# Shaping a minibinder against Helicobacter GemA/Gp16

The target was a phage protein of the GemA/Gp16 family from Helicobacter, possibly a single domain of it. Its binding site spanned helices and neighbouring loops, mixing alanines and leucines with charged residues.

Target sequence: MKTIKANRKSLLCIIHTHPQYKTIKENNAWESWLLVRYGVESCKALCDDELREVIGIFNGHISDRDFVKREHRGEMISGSQERKIAALLALLGWGDGAYCKFVKRQIGDLKLPHTLSKSEATCVITGLQKIVGER

The starting minibinder had 89 residues and met the target mainly through its strands and a helix.

Starting sequence: MSEALRGSVHLMSYFSPAARPGRWSFARAVLVLPDGRPYDVRALVRREDGEIEAKVLDAEGLELSEEEKREIAERVRRHIETFERLLRQ

Folding the sequences together gives this model.
Amino acid sequence: MKTIKANRKSLLCIIHTHPQYKTIKENNAWESWLLVRYGVESCKALCDDELREVIGIFNGHISDRDFVKREHRGEMISGSQERKIAALLALLGWGDGAYCKFVKRQIGDLKLPHTLSKSEATCVITGLQKIVGER
Amino acid sequence: MSEALRGSVHLMSYFSPAARPGRWSFARAVLVLPDGRPYDVRALVRREDGEIEAKVLDAEGLELSEEEKREIAERVRRHIETFERLLRQ
């Protein structure tokens, strides 16, 4: 993957003139897009490497599906684990009530998958796999 | 009925800024098709006077019609309503 060596002002200009940015901004969703991925409300709070990541996602050089979320870069659930949970829930035919009841039992708290820690995600996945196996 | 609509939608996250009613926020879901393949869905959600609206932008790696987007958006909306109800119990 080719590293963009532009200075910070150039990186911000590339982002704010990008067709993908315009689409997200026209829906008034830019701050939400950043919050979900980086936990910040403005590009001013991103480091230069993160600005380059945004450009990579916009240009299709980094798949949004494979992107490593800022909070995940330590102890948080991966996109792969999220998709695994979804596949298991689909296989079980569970609705939201069954999911929520199960998660509360497994980790003592009610959380949507994106907010699970790495260890909580492992616990949830392992538990779901056992239930699939008992069928 | 299309293959996408025979699949299941699973809510992964959403953000709902409490101070800005009517503002669209980002939500993530996964659509699992009948063959078991998962697809990341990008959605937008907003709240006005306790009412939730949703729309689907796209699914990564899967082309969705406008009708499919509307139906998947309704499923996302219902998932959010259910999750919030369960949080209050």

All structures were predicted, and the outcomes were computed from their interfaces rather than measured. Each variant was built on the best design so far, called the reference, and compared with it.

## The strands and the binder helix

Met12Lys, in the binder's first strand, ranked far lower than the starting design. Methionine had rested against target Glu82 and Pro113. Lysine kept the backbone hydrogen bond to target His114 and formed a salt bridge with Glu82, but lost Pro113. The charge pair apparently could not replace the nonpolar packing.

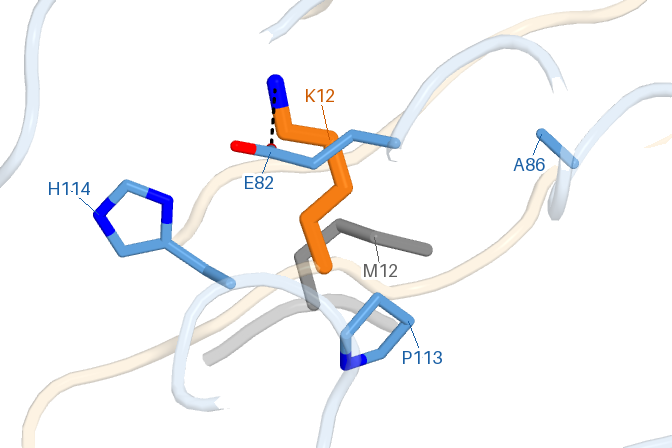
Met12Lys beside target Glu82, Pro113 and His114, with the old side chain gray, the new one orange and target residues blue. Throughout, dashed lines are the polar contacts of just the one model drawn; the discussion ignores those that don't recur across predictions.

Val32Thr, Pro38Glu and Leu44Met together scored below the reference. In a shifted pose, Glu38 made a salt bridge with target Arg83, but Thr32 kept only Ala90 from valine's target partners Ala86, Ala87 and Ala90. Met44 lost leucine's contacts with target Asn27 and Ala29. Polar threonine may suit the alanine patch poorly, although no swap was isolated.

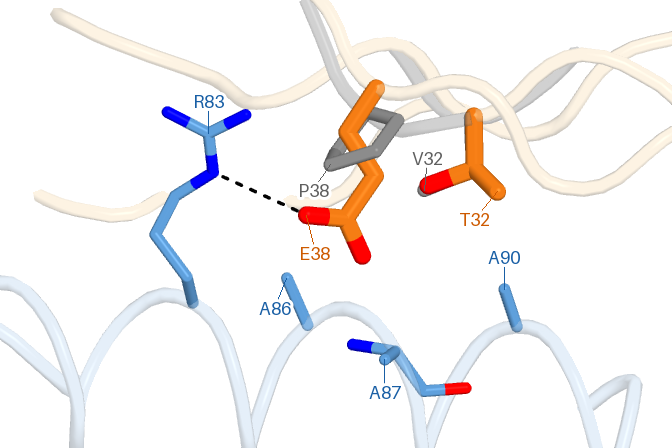
Val32Thr and Pro38Glu near target Arg83, Ala86, Ala87 and Ala90, with the old binder laid onto the new pose.

Phe83Arg, in the binder helix, was predicted to be very harmful. The ring had lain against target Cys100, Leu110, Lys111 and Leu112, of which arginine retained only Leu112. Binder His79 also lost its hydrogen bond to target Asp96. A charge probably fitted badly on this largely nonpolar surface.

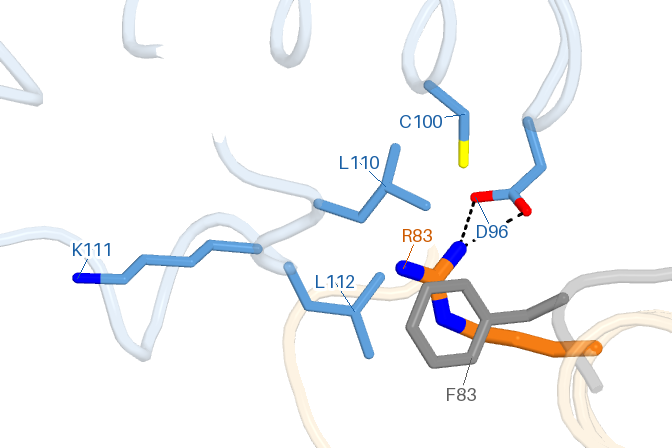
Phe83Arg with target Asp96, Cys100, Leu110, Lys111 and Leu112.

His10Met ranked about level with the reference and was not kept. Like histidine, methionine touched target Ala86 and Leu89 from the first strand, but it traded Ala90 for Tyr99 and Pro113 as the pose moved. Losses elsewhere, including binder Phe26 against target Trp33, may have offset the new packing.

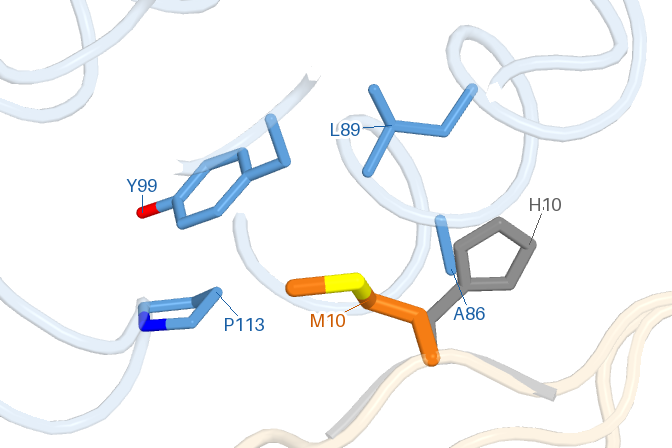
His10Met among target Ala86, Leu89, Tyr99 and Pro113, with the old binder superimposed on the new pose.

Leu87Thr was predicted to be harmless, but brought no gain and was set aside. Leucine had reached from the binder helix to target Leu110, which the shorter threonine only grazed. That contact seemed to contribute little by itself.

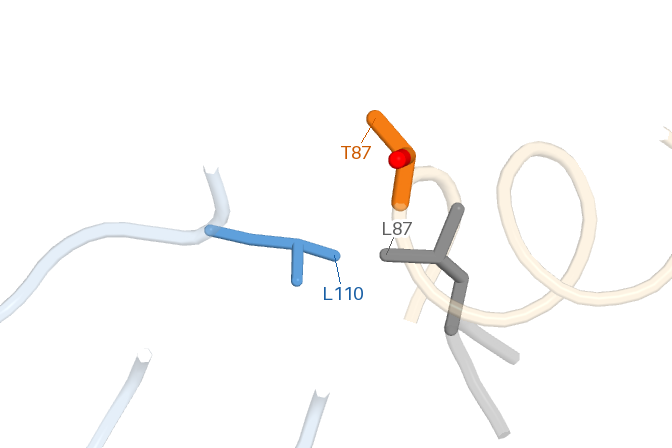
Leu87Thr next to target Leu110.

The variant combining Met12Tyr, Phe15Ser and His79Asn scored far below the reference. Methionine had contacted target Glu82, Pro113 and His114, phenylalanine had touched target Leu35, and histidine had hydrogen-bonded to target Asp96. The variant could not be placed reliably on the target, so its contacts could not explain the drop.

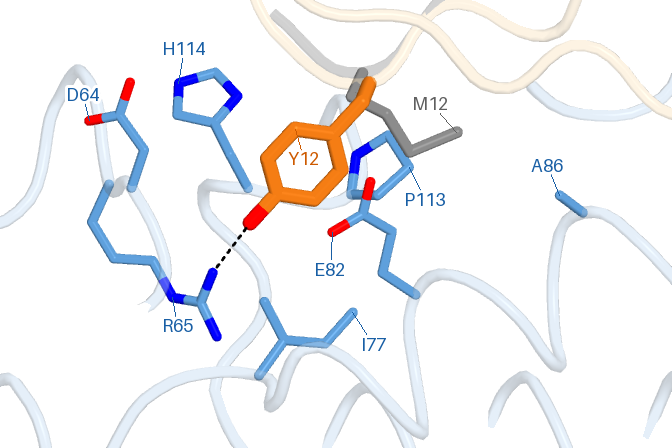
Met12Tyr with target residues including Glu82, Ala86, Pro113 and His114.

With Leu11Gly, the design ranked far lower. Leucine's packing against target Leu112 vanished, and neighbouring binder Met12 lost target Glu82 and Pro113 along with its backbone bond to His114. Glycine has no side chain and favors strands poorly, so it may have loosened this whole stretch.

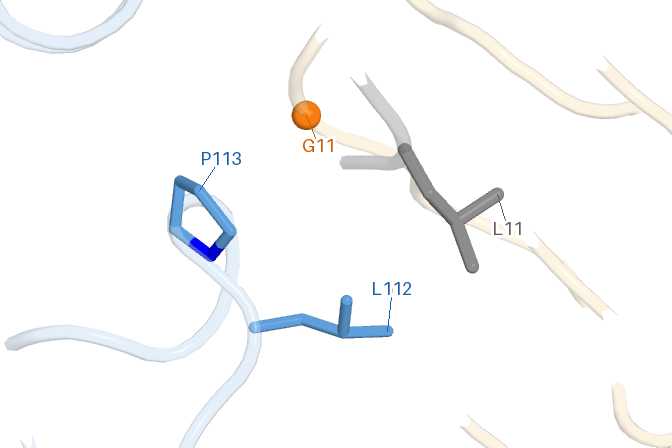
Leu11Gly beside target Leu112 and Pro113.

Pro38Asp, in the third strand, scored about the same as the reference, which stayed in place. Aspartate preserved proline's contact with target Arg83 and added a salt bridge to target Arg65. Surface charge pairs often yield little because both partners must shed water, as may have happened here.

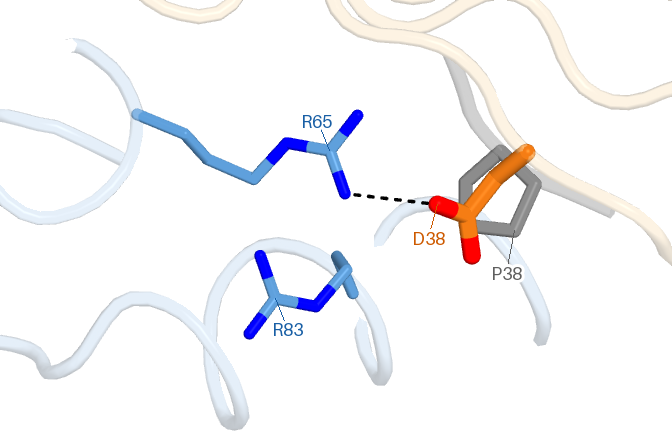
Pro38Asp with target Arg65 and Arg83.

## The helix face and the loop region

Leu86Phe ranked higher and became the new reference. Where leucine had touched only target Cys100, phenylalanine spread across Gly97, Cys100 and Lys101, although binder Phe83 gave up its own Cys100 contact. Glycine leaves an open spot on a helix, and the broad ring plausibly covered it while leaning on the lysine's hydrocarbon stem.

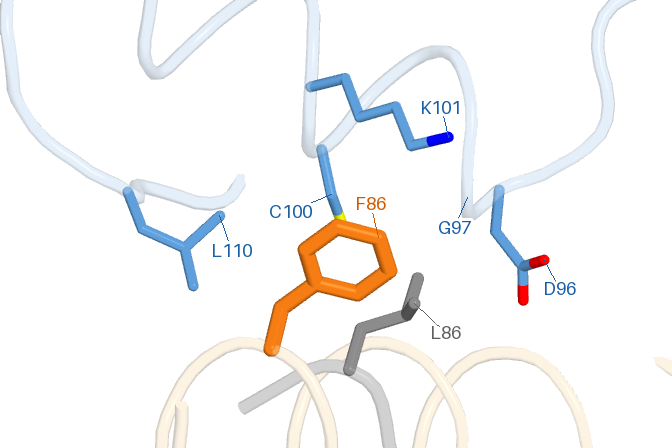
Leu86Phe with target Asp96, Gly97, Cys100, Lys101 and Leu110.

Ser25Ala, made with Phe86 in place, left the ranking essentially unchanged and was not adopted. Both side chains merely brushed target Ser32, suggesting that the hydroxyl mattered little. Binder Arg28 gained a hydrogen bond to target His114 without evident benefit.

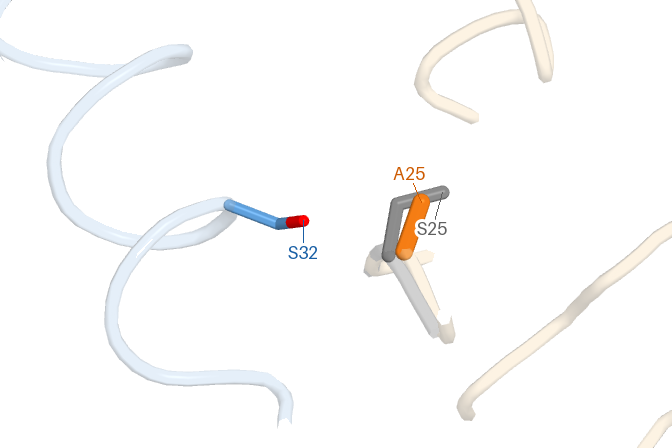
Ser25Ala near target Ser32.

Arg20Glu, Phe83Trp and Leu87Asn were jointly predicted to be harmful. Tryptophan kept the target's Leu110, Lys111 and Leu112 and added Cys100. However, Asn87 scarcely reached target Leu110, and Glu20 lost arginine's faint contacts from the loop to target Ser32 and Leu35. Wider packing by the ring did not ensure a better design, though the responsible swap remained unknown.

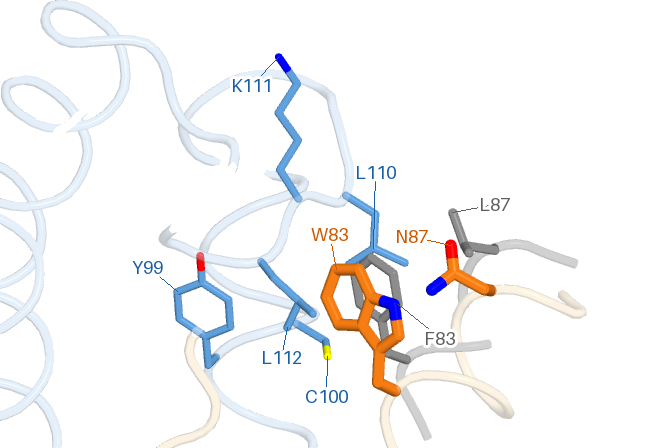
Phe83Trp and Leu87Asn with target Tyr99, Cys100, Leu110, Lys111 and Leu112.

The loop swap Phe15Leu scored on a par with the reference and was not carried forward. Phenylalanine had been resting on target Val36 and Phe67, whereas leucine hardly met either. This loop packing therefore looked dispensable.

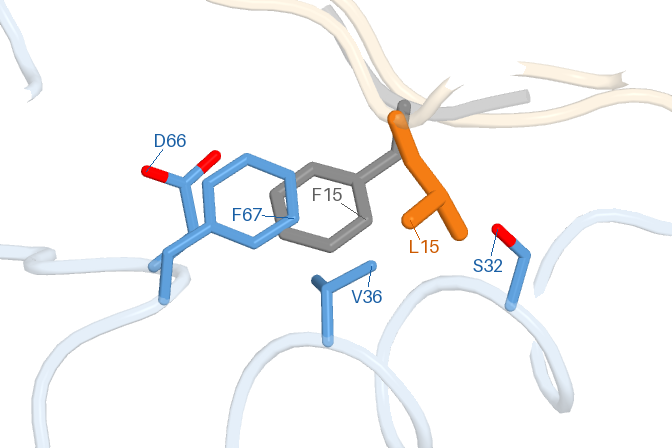
Phe15Leu near target Ser32, Val36, Asp66 and Phe67.

Phe83Glu ranked far below the reference. Glutamate still touched target Leu110 and Leu112, but lost Lys111 despite their opposite charges. Since arginine had also fared badly here, the likely problem was replacing an aromatic ring with a charge of either sign beside the leucines.

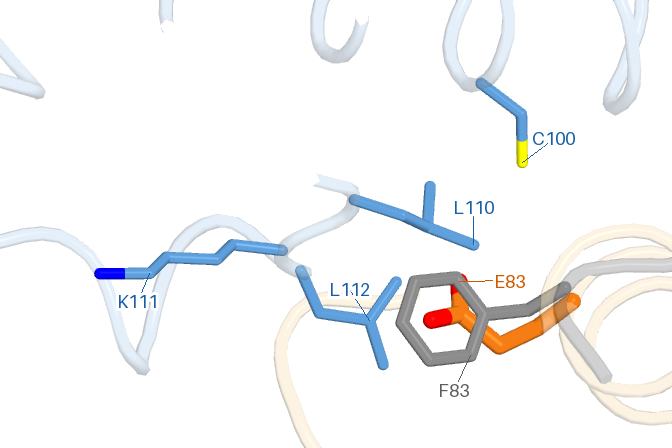
Phe83Glu with target Cys100, Leu110, Lys111 and Leu112.

## The first strand and its surroundings

Combining His10Ile, Ser25Tyr and Phe83Trp was predicted to be strongly harmful. Trp83 extended to target Tyr99, Cys100 and Pro113, and Tyr25 settled against target Ser32, but Ile10 left histidine's place at target Ala86, Leu89 and Ala90. In the altered pose, binder Leu11 lost target Leu112, and binder Met12 lost target Glu82 and Pro113. Displacement of the first strand probably outweighed the gains, whichever swap caused it.

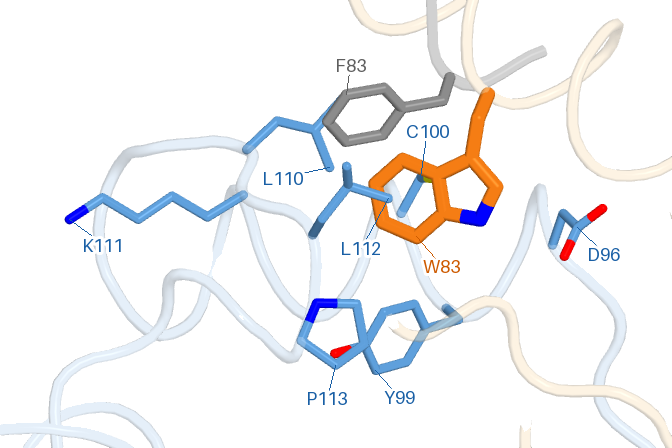
Phe83Trp with target residues including Tyr99, Cys100, Leu110, Leu112 and Pro113.

Met12Phe ranked about the same as the reference, so methionine stayed. Although the pose shifted, the ring preserved the packing on target Glu82 and Pro113 and added Ala86, while the backbone bond to His114 survived. Set against the lysine result, this suggested that the position accepted nonpolar side chains of different shapes.

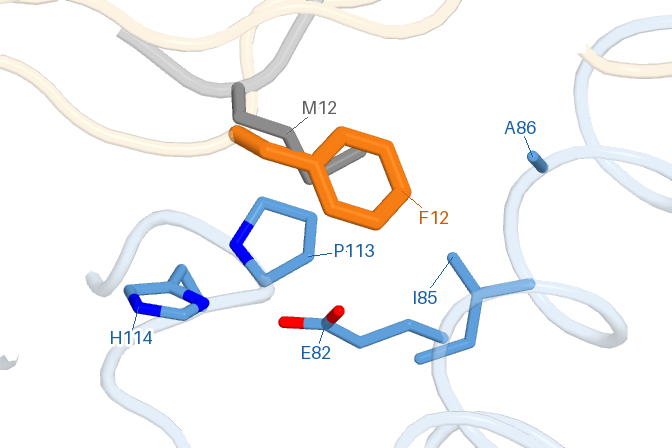
Met12Phe among target Glu82, Ile85, Ala86, Pro113 and His114.

His10Tyr, Phe15Asn and Phe26Pro together scored above the reference, and all were carried forward. Tyr10 kept histidine's packing on target Ala86, Leu89 and Ala90 and added hydrogen bonds to the target backbone at Leu89, Ala90 and Trp94. Asn15 gave up target Val36 and Phe67, and Pro26 gave up target Ile24 and Trp33.

As the pose adjusted, binder Arg28 hydrogen-bonded to target His114 and binder Val32 reached target Ala87. Tyrosine offered a plausible explanation for the gain, since its ring can cover a helix while its hydroxyl meets exposed backbone at the helix end. It was never tried alone, however, so the credit belonged to the combination.

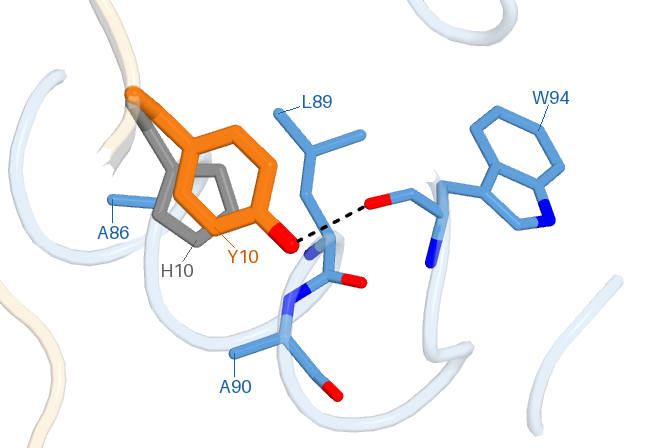
His10Tyr with target Ala86, Leu89, Ala90 and Trp94, with the old binder overlaid on the new pose.

Against this new reference, Met12Tyr, Gly36Lys and Leu44Phe ranked far lower. Tyr12 retained methionine's contacts, while Lys36 and Phe44, at positions that had made little or no contact, reached target Leu91 and target Leu35 and Val36, respectively. Yet the binder moved, parting its Tyr10, Val32 and Pro38 from target Ala86, Ala87 and Arg83. The new peripheral contacts may have come at the expense of the fit along that target helix.

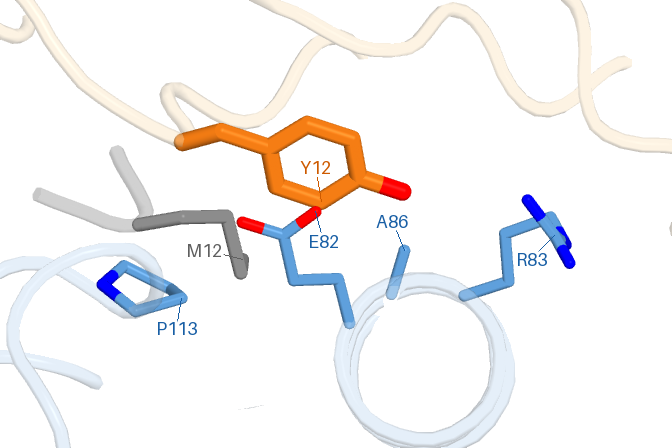
Met12Tyr beside target Glu82, Arg83, Ala86 and Pro113.

A variant with Tyr14Phe, Ala27Asn and Leu87Ala scored far below the reference. Packing faded between position 14 and target Leu112, and between position 87 and target Leu110, while position 27 had no stable contact before or after. The pose changed, and binder Phe83 lost target Lys111. Because Leu87Thr had been tolerated, weaker Leu110 contact alone seemed an insufficient explanation, and the cause stayed unresolved.

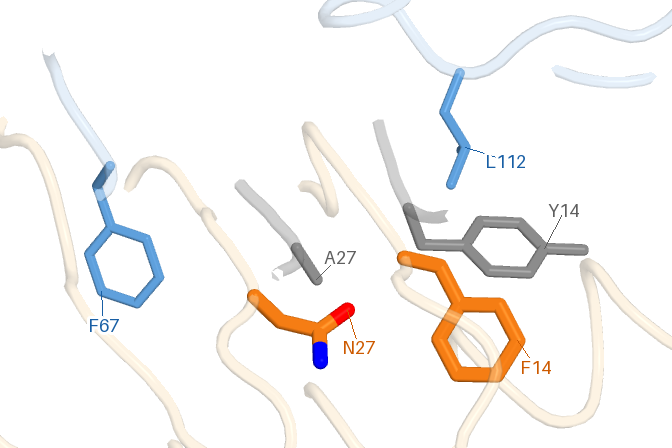
Tyr14Phe and Ala27Asn with target Phe67 and Leu112.

## The interface as a whole

The best design carried His10Tyr, Phe15Asn, Phe26Pro and Leu86Phe. It ranked far higher than the start, and its interface was predicted with confidence.

Final sequence: MSEALRGSVYLMSYNSPAARPGRWSPARAVLVLPDGRPYDVRALVRREDGEIEAKVLDAEGLELSEEEKREIAERVRRHIETFERFLRQ

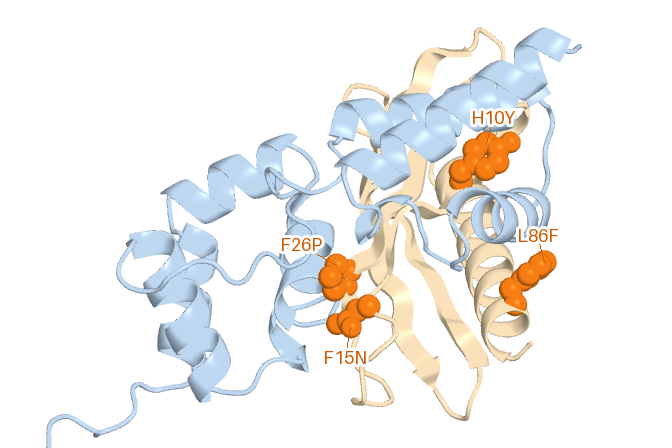
The final complex, with the target pale blue, the binder pale orange and side chains that differ from the start as orange spheres.

The predictions favored a binder whose first strand stayed closely seated. That meant Leu11 against target Leu112 and a nonpolar residue at position 12, methionine or phenylalanine, against target Pro113, with its backbone bonded to target His114. In the best combination, binder Tyr10 added hydrogen bonds to the target backbone, Val30 and Val32 lay on the target's alanine patch, and Arg28 and Asp40 paired with target Glu82 and Arg83.

On the binder helix, the predictions favored phenylalanine both at position 83, against target Leu110 to Leu112, and at position 86, over target Gly97, Cys100 and Lys101. Binder positions 15, 25, 38 and 87 each tolerated a single swap. The changes to avoid, by these predictions, were a charge at 83, lysine at 12, glycine at 11, and combinations that gained new contacts while pulling the strands from their place on the target.